# Mutating a minibinder against a TlpA family reductase

The target is a TlpA family protein disulfide reductase from Microvirga.

Target sequence: MTFAMLLAIAPTLGCTPVSANELPERLQAHEAPRPVPAVAFKGQRDEDLTLASFRGRFVVLNIWATWCVPCRKEMPTLDRLQSRFDKKDVVVVALSLDRKGSEVVDKFFREIGVEHLVPYLDPSGRALRELGLVGLPGTLLIDRNGQEIGRLLGEADWSSQTMVEFIKAKAGAATQP

Starting binder: MTEREKKIQEAIEERLAYAKLFIAYNDFVDENGGFDDDDADKTLAPINMGAYQATKEINRLRQ

Backbone model:
């Protein structure tokens, strides 16, 4: 009852109106948090990491590759999303499946002027199967307890006001200008 | 069934076919230790593009 009956956005058949600022378009929000596999990957310095390495932070886990056209299209918006949050609160984990390794990712980040993202790698591609993704890009929203609260298959504008406000609310985090 | 509905159903079937190919190929490469990195990327990229285009067509036809 608190946020009042807002004007409907097209997907609400016979339900209360939903404003553009409540649920981001195409986000599959879960009714309850779901467990996430550990998912092993490599950091920028080739260190071994899992999702547990980020416990205590809200994680935007983006599975992508440099050969994926819609992945490349959205990557600047993920960089802008990261800029809105302190990494101790919200971290964008852009996990590349590029089998050619970090060199192609670093080149792409330079070409598009990434300023805030840090690249992570899973050249095995095992994360894709473990997370149940059927295409790229795929993005999981993982709460501070390591539970998945939602996912989005395909590209999005991760820097949109609706998306930033949703993540801010779910993470319990302040945004930065 | 209308022509629009037929086109939507065809696009959904195409999307499902790409999903199956994507999973099967990624599992194959994973099981074989990343057979040829260039060949894997060359095969997965067109499959993913097909899935992406089929999804866009579904969305276009529904709106």
């Amino acid at each position: 009852m608190t946020f009042a009956m807002l004007l409907a956005i097209a997907p609400t058949l016979g339900c209360t109106p939903v404003s553009a600022n409540e649920l981001p378009e195409r986000l599959q929000a879960h009714e309850a948090p779901r467990p996430v596999p550990a998912v092993a990957f490599k950091g920028q310095r080739d260190e071994d990491l899992t999702l547990a390495s980020f416990r205590g932070r809200f994680v935007v886990l983006n599975i992508w590759a440099t050969w994926c056209v819609p992945c490349r299209k959205e990557m600047p918006t993920l960089d802008r999303l990261q800029s809105r949050f302190d990494k101790k609160d919200v971290v964008v984990v852009a996990l590349s499946l590029d089998r050619k390794g970090s060199e192609v990712v670093d080149k792409f980040f330079r070409e598009i002027g990434v300023e805030h993202l840090v690249p992570y790698l899973d050249p095995s591609g095992r994360a894709l199967r473990e997370l149940g993704l059927v295409g790229l890009p795929g993005t999981l929203l993982i709460d501070r307890n390591g539970q998945e609260i939602g996912r989005l298959l395909g590209e999005a504008d991760w820097s949109s006001q609706t998306m930033v406000e949703f993540i801010k609310a779910k993470a319990g985090a302040a945004t930065q200008p | 069934m209308t022509e629009r509905e037929k086109k939507i159903q065809e696009a959904i079937e195409e999307r499902l076919a790409y999903a199956k190919l994507f999973i099967a190929y990624n599992d194959f490469v994973d099981e074989n230790g990343g057979f040829d990195d260039d060949d894997a990327d060359k095969t997965l990229a067109p499959i993913n593009m097909g899935a992406y285009q089929a999804t866009k067509e579904i969305n276009r036809l529904r709106q």

All structures and binding effects here are computed, not measured, and may be mistaken.

## Arg15 to Lys, Asp41 to Arg, Ala45 to Leu

With these binder mutations, predicted binding falls steeply, and the starting design remains the incumbent. Originally, Arg15 hydrogen-bonds to the backbone of target Val134, while Asp41 and Ala45 lie against target Trp67, Asp41 adding a hydrogen bond. The variant cannot be placed reliably. Larger side chains may crowd the tryptophan, though no mutation is tested alone.

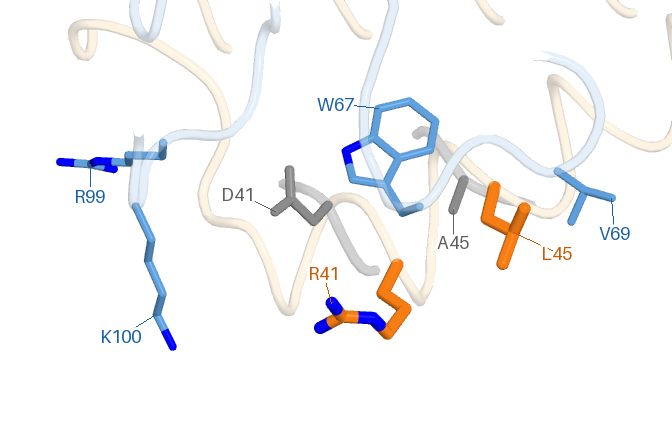
Asp41 to Arg and Ala45 to Leu near target Trp67 and Arg99, with old side chains gray, new ones orange and target residues blue. Throughout, dashed lines are the polar contacts of just the one model drawn; the text counts only contacts that most of the models share.

## Phe22 to Lys, Leu44 to Phe

This variant's predicted affinity is far below the incumbent's. Phe22, on the binder's first helix, covers target Leu128, Val134 and Gly135; Leu44, on the second, meets target Trp67. No dependable arrangement emerges after mutation, plausibly because lysine brings a charge onto a nonpolar patch.

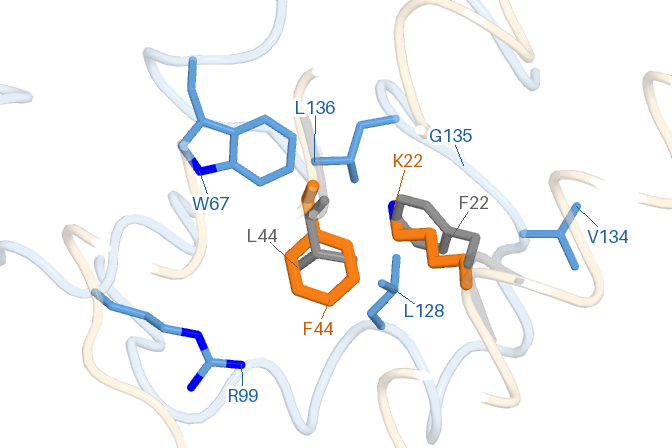
Phe22 to Lys and Leu44 to Phe, laid onto the incumbent's pose near target Trp67, Leu128 and Val134.

## Arg15 to Phe

With Arg15 to Phe installed, the binder is expected to be about equivalent, and the incumbent stays. The hydrogen bond to target Val134 gives way to contact with target Ile9. As the binder shifts, its Phe22 leaves Val134 and reaches target Trp67 and Leu136. New nonpolar contacts may offset the lost ones.

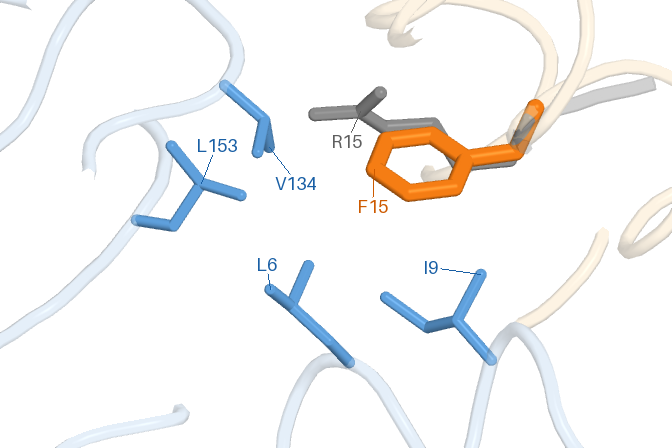
Arg15 to Phe near target Ile9 and Val134, with the old binder laid onto the new pose.

## Phe22 to Asn, Asp30 to His, Asp38 to Gln

The sequence containing these mutations is predicted to bind far more loosely and is set aside. It gives up the Phe22 ring and the charges that pair Asp30 with target Arg126 and Asp38 with target Lys100. Any of these losses could matter, and the new contacts are too uncertain to read.

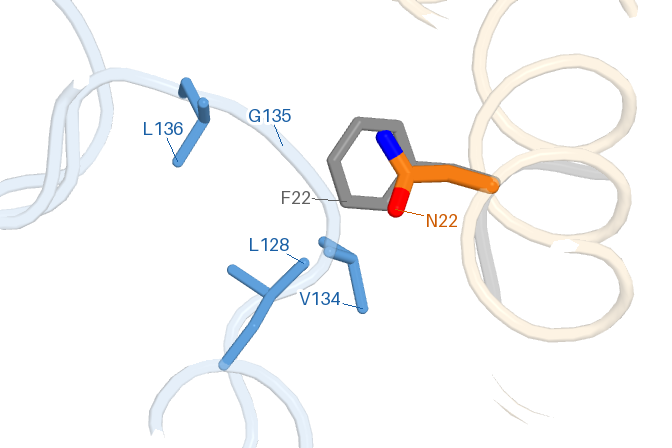
Phe22 to Asn, laid onto the incumbent's pose near target Leu128 and Val134.

## Phe22 to Lys, Met49 to Glu

The computed verdict on this pair is greatly reduced binding, so neither is kept. Charges replace the nonpolar groups facing target Leu128 and Val134 at position 22 and target Val69 at position 49. The binder finds no convincing placement, as with the earlier Lys22 variant.

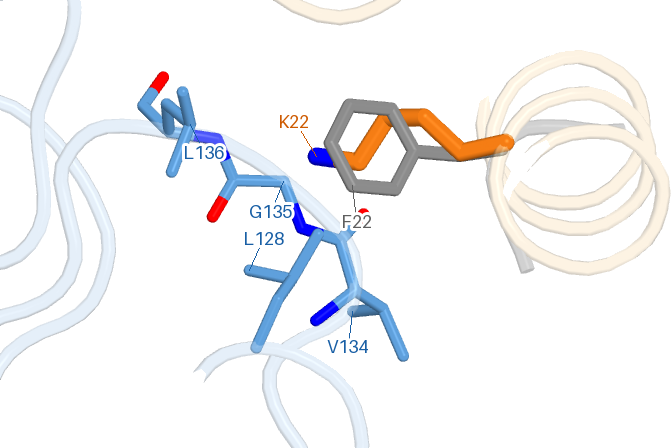
Phe22 to Lys, laid onto the incumbent's pose near target Leu128, Val134 and Gly135.

## Asn26 to Gln, Asn59 to Asp

Predicted binding goes up with these mutations, and the variant becomes the incumbent. Binder Asn26 hydrogen-bonds to the backbone of target Gly125, whereas Gln26 makes a backbone hydrogen bond to target Arg129. Position 59, previously without a steady partner, now grazes target Arg26, whose charge should suit aspartate. Either mutation could supply the gain.

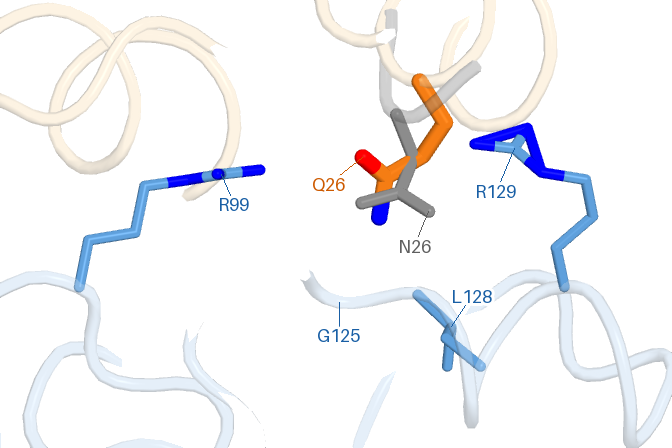
Asn26 to Gln near target Gly125 and Arg129.

## Asp30 to Asn, Asp39 to Glu, Met49 to Glu

Modelled affinity increases greatly over the incumbent's, and all three mutations are carried forward. Asp30, by now paired with target Arg129, becomes a neutral amide that hydrogen-bonds to target Arg99 and the backbone of target Ser124. Position 39 has no lasting contact before or after, and position 49 loses target Val69.

The binder also shifts. Its Phe22 trades target Val134 and Gly135 for Trp67, its Ile23 meets target Arg129, and its Arg15 rests against Val134 without the hydrogen bond. Asparagine's ability to both donate and accept hydrogen bonds is an attractive explanation, but its contribution is not isolated.

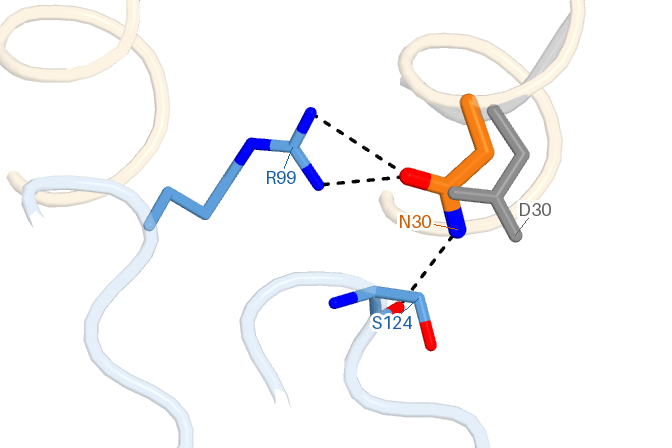
Asp30 to Asn near target Arg99 and Ser124, with the old binder laid onto the new pose.

## Val29 to Trp, Asp38 to Ser, Tyr52 to Arg

With these installed, the binder is predicted to be far inferior, and the incumbent stands. Trp29 only brushes target Arg99, against which valine sits, and Ser38 loses the salt bridge to target Lys100. Arg52 retains target Pro70 and replaces a hydrogen bond to target Glu155 with a salt bridge. Binder Asp41 also loses its hold on Arg99 and Lys100, suggesting that loosening this loop outweighs the new charge pair.

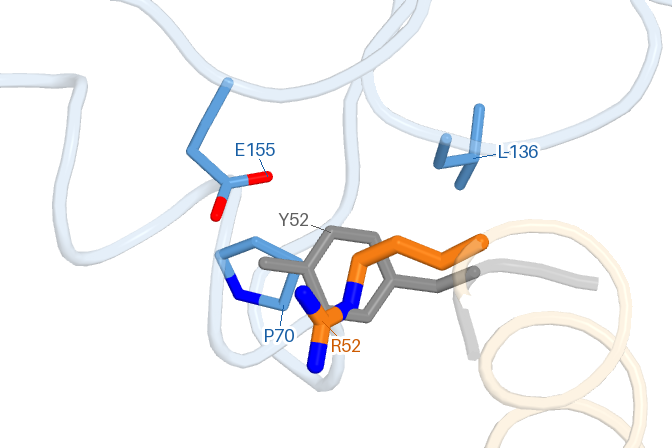
Tyr52 to Arg near target Pro70 and Glu155.

## Phe22 to Glu, Val29 to Lys, Leu44 to Glu

This sequence is modelled as binding much more loosely and is dropped, with no trustworthy complex to inspect. Carboxylates probably make poor substitutes for Phe22 and Leu44 on the surface formed by target Trp67 and Leu128. Lys29 may also repel target Arg99, the valine's partner.

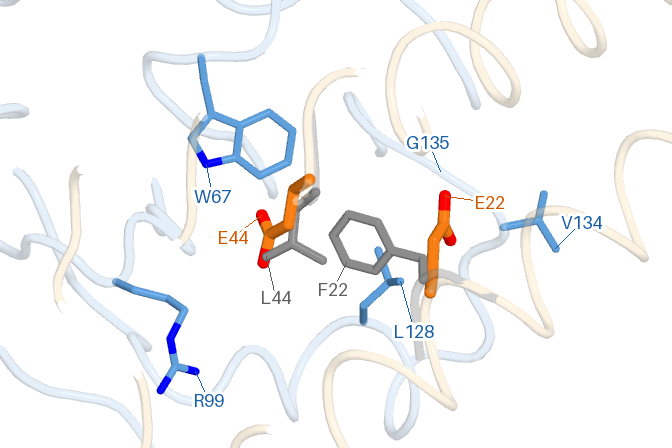
Phe22 to Glu and Leu44 to Glu, laid onto the incumbent's pose near target Trp67 and Leu128.

## Arg15 to Lys, Asp38 to Lys

The predicted verdict is sharply reduced binding, leaving the incumbent in place. The binder sits differently: Lys15 keeps target Val134 but loses Leu153, and Lys38 has no stable partner. Reversing the charge that pairs with target Lys100 plausibly turns attraction into repulsion.

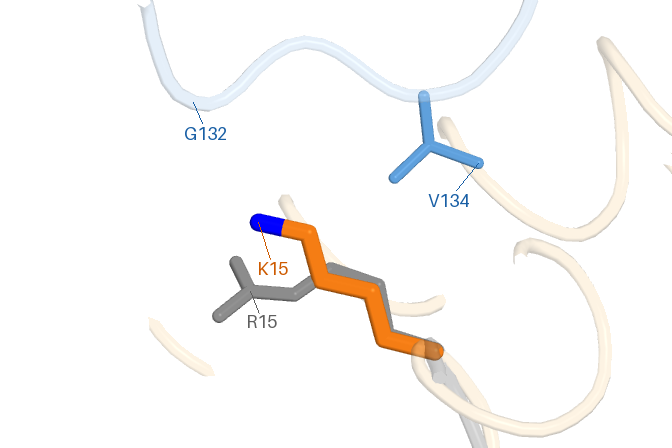
Arg15 to Lys near target Gly132 and Val134, with the old binder laid onto the new pose.

## Arg15 to Met, Asp27 to Tyr

With this pair, computed binding drops a long way, and neither is adopted. In the incumbent, Arg15 touches target Val134 and Leu153, and Asp27 forms a salt bridge with target Arg129. Tyrosine cannot supply that charge, a possible cause, although the variant's placement is unresolved.

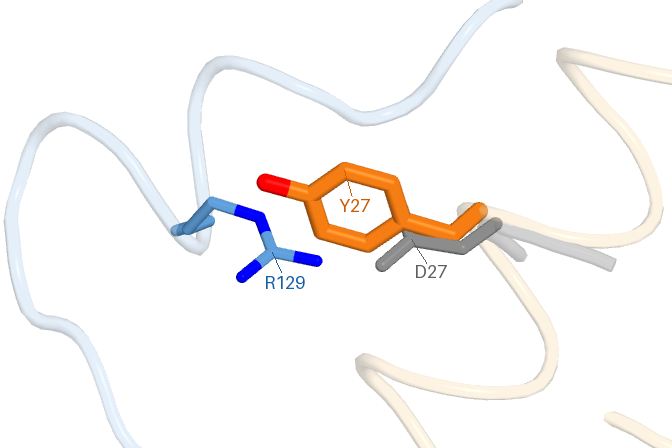
Asp27 to Tyr, laid onto the incumbent's pose near target Arg129.

## Arg15 to Lys, Ala19 to Leu, Asp38 to Asn

Expected affinity decreases greatly relative to the incumbent, which is retained. No reliable geometry is available. Leucine may be too large where Ala19 meets target Val134, Lys15 alters a neighboring contact, and Asn38 lacks the charge that attracts target Lys100.

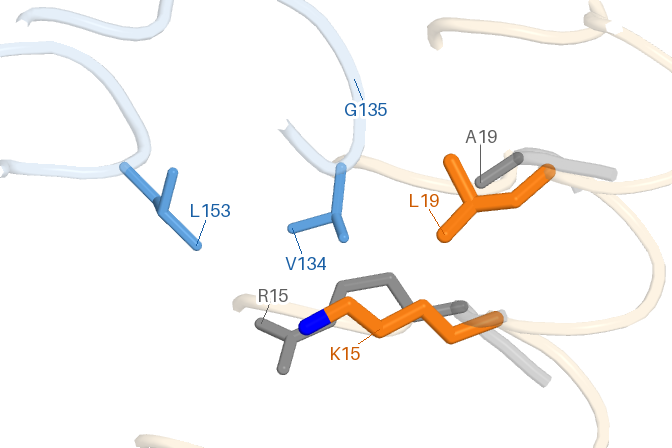
Ala19 to Leu and Arg15 to Lys near target Val134 and Leu153.

## Ala40 to Val

With Ala40 to Val installed, the binder is predicted to be superior and becomes the incumbent. On the second helix, alanine scarcely reaches target Arg99, while valine settles against it, probably using the arginine's hydrocarbon stem. This single mutation earns the gain even though binder Val29 loses Arg99 and binder Asp41 loses its hydrogen bond to the backbone of target Lys100.

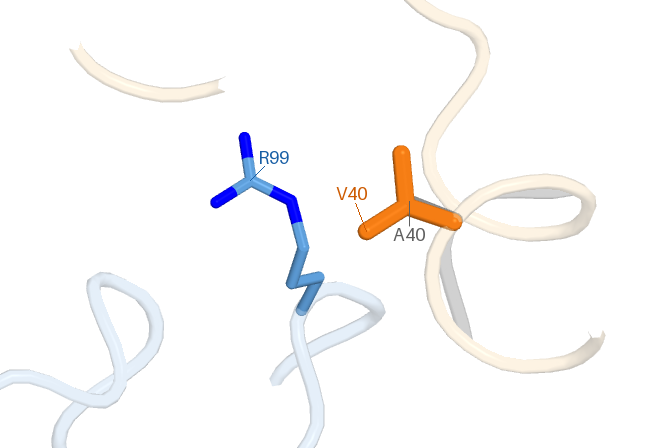
Ala40 to Val beside target Arg99.

## Ala19 to Gly, Leu44 to Ile

The sequence containing these mutations is expected to bind far more loosely and is discarded. Gly19 keeps little of alanine's contact with target Val134, while Ile44 still meets target Trp67. Binder Arg15, Gln26 and Asn30 lose contacts with target Val134, Gly125 and Arg99, respectively. Glycine may destabilize the first helix, though isoleucine's branching could also contribute.

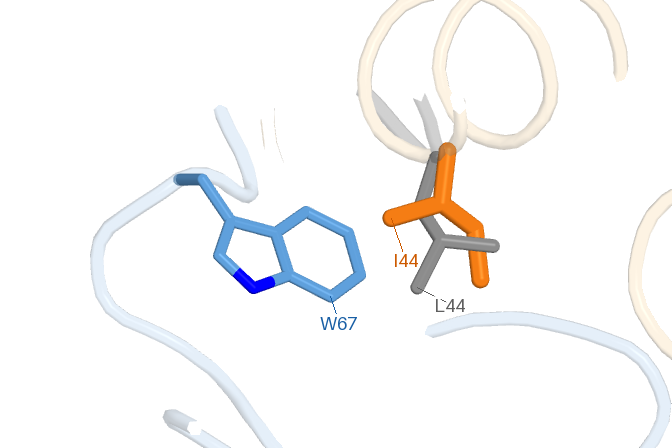
Leu44 to Ile beside target Trp67, with the old binder laid onto the new pose.

## Asp41 to Phe, Asn48 to Tyr

The modelled verdict is much weaker binding, and the incumbent holds. Both original residues touch target Trp67. Asp41 hydrogen-bonds to it and to the backbone of target Arg99, and Asn48 to the backbone of target Leu136. The variant has no credible placement, perhaps because bulky rings cannot reproduce these close polar contacts.

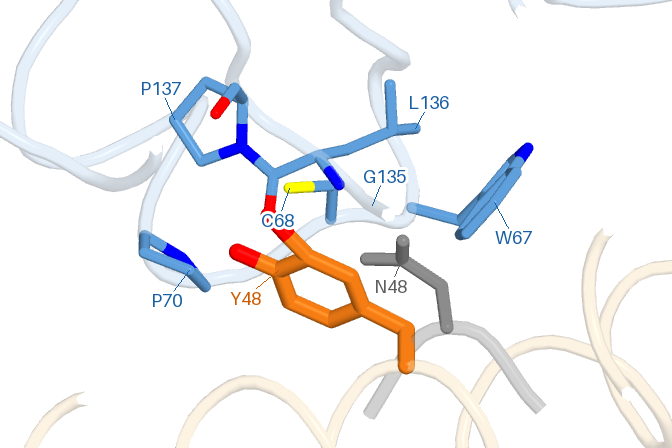
Asn48 to Tyr near target Trp67 and Leu136.

## Arg15 to Phe, Ile23 to Leu, Lys56 to His

Predicted binding goes down sharply with these mutations, so none is kept. The binder shifts, with Phe15 retaining target Val134 and Leu23 touching target Leu128 as well as Arg129. His56 loses lysine's salt bridge to target Glu155, and binder Asp59 loses its packing against target Arg26. Since Phe15 alone is roughly neutral in the starting design, suspicion falls more on the other two.

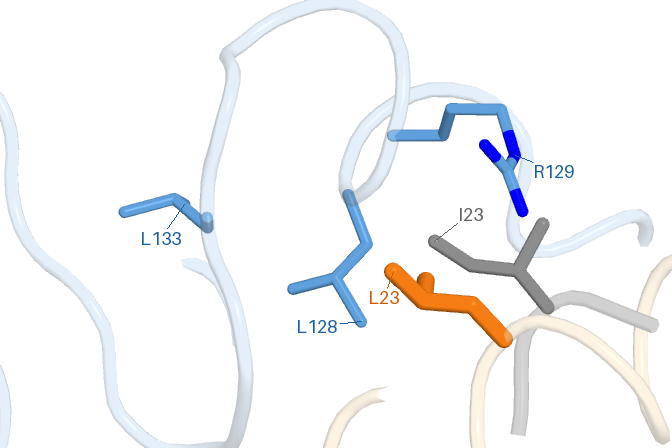
Ile23 to Leu near target Leu128 and Arg129.

## Phe22 to Ile

This variant's computed affinity roughly matches that of the incumbent, which keeps its place. Ile22 retains target Leu128 but loses the ring's contact with target Trp67. A nonpolar side chain apparently suffices here without being aromatic.

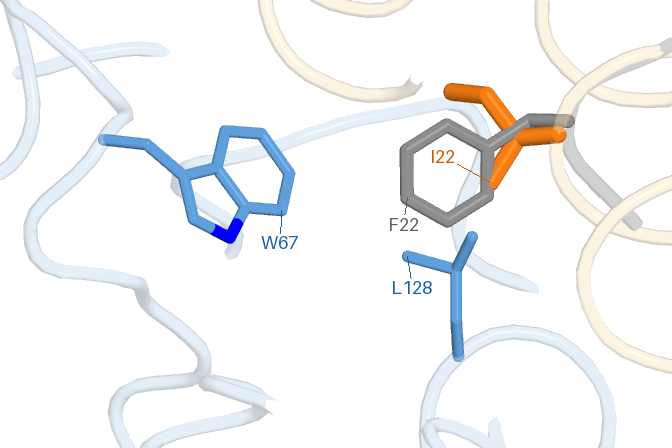
Phe22 to Ile near target Trp67 and Leu128.

## What the target asks of a binder

The best design carries Asn26 to Gln, Asp30 to Asn, Asp39 to Glu, Ala40 to Val, Met49 to Glu and Asn59 to Asp. It has a confidently modelled interface and is predicted to bind far better than the start.

Final binder: MTEREKKIQEAIEERLAYAKLFIAYQDFVNENGGFDDDEVDKTLAPINEGAYQATKEIDRLRQ

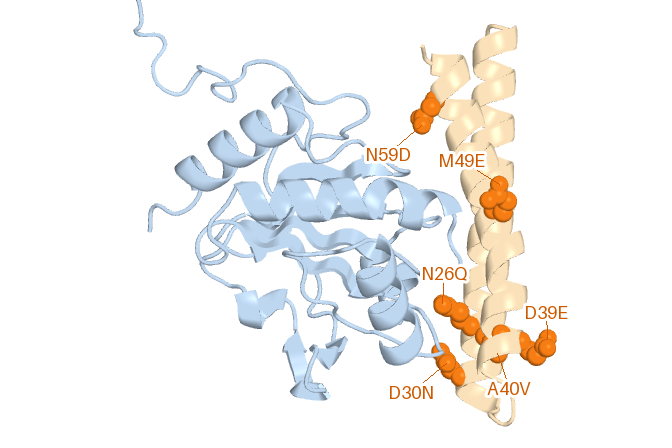
The final complex, with the target pale blue, the binder pale orange and side chains that differ from the start as orange spheres.

The predictions favor a nonpolar center against target Trp67, Leu128 and Val134: Phe or Ile at binder position 22, Leu at 44, and small alanines at 19 and 45. Beside it they favor compact hydrogen-bonding residues that reach the target backbone, namely Asn30, Asp41 and Asn48. Val40 against target Arg99 is the only gain traced to a single mutation; Gln26 and Asp59 are supported as a pair.

Around this center, the favored design matches charges. Binder Asp27, Asp37, Asp38 and Asp59 pair with target Arg129, Arg99, Lys100 and Arg26, respectively, while binder Lys56 and Tyr52 engage target Glu155.

The predictions disfavor variants with polar or charged residues at 22, bulky ones at 41 or 48, Gly or Leu at 19, Lys at 15, or no acid at 27 or 38. These cautions all come from combined mutations, so the blame at any one position remains an inference.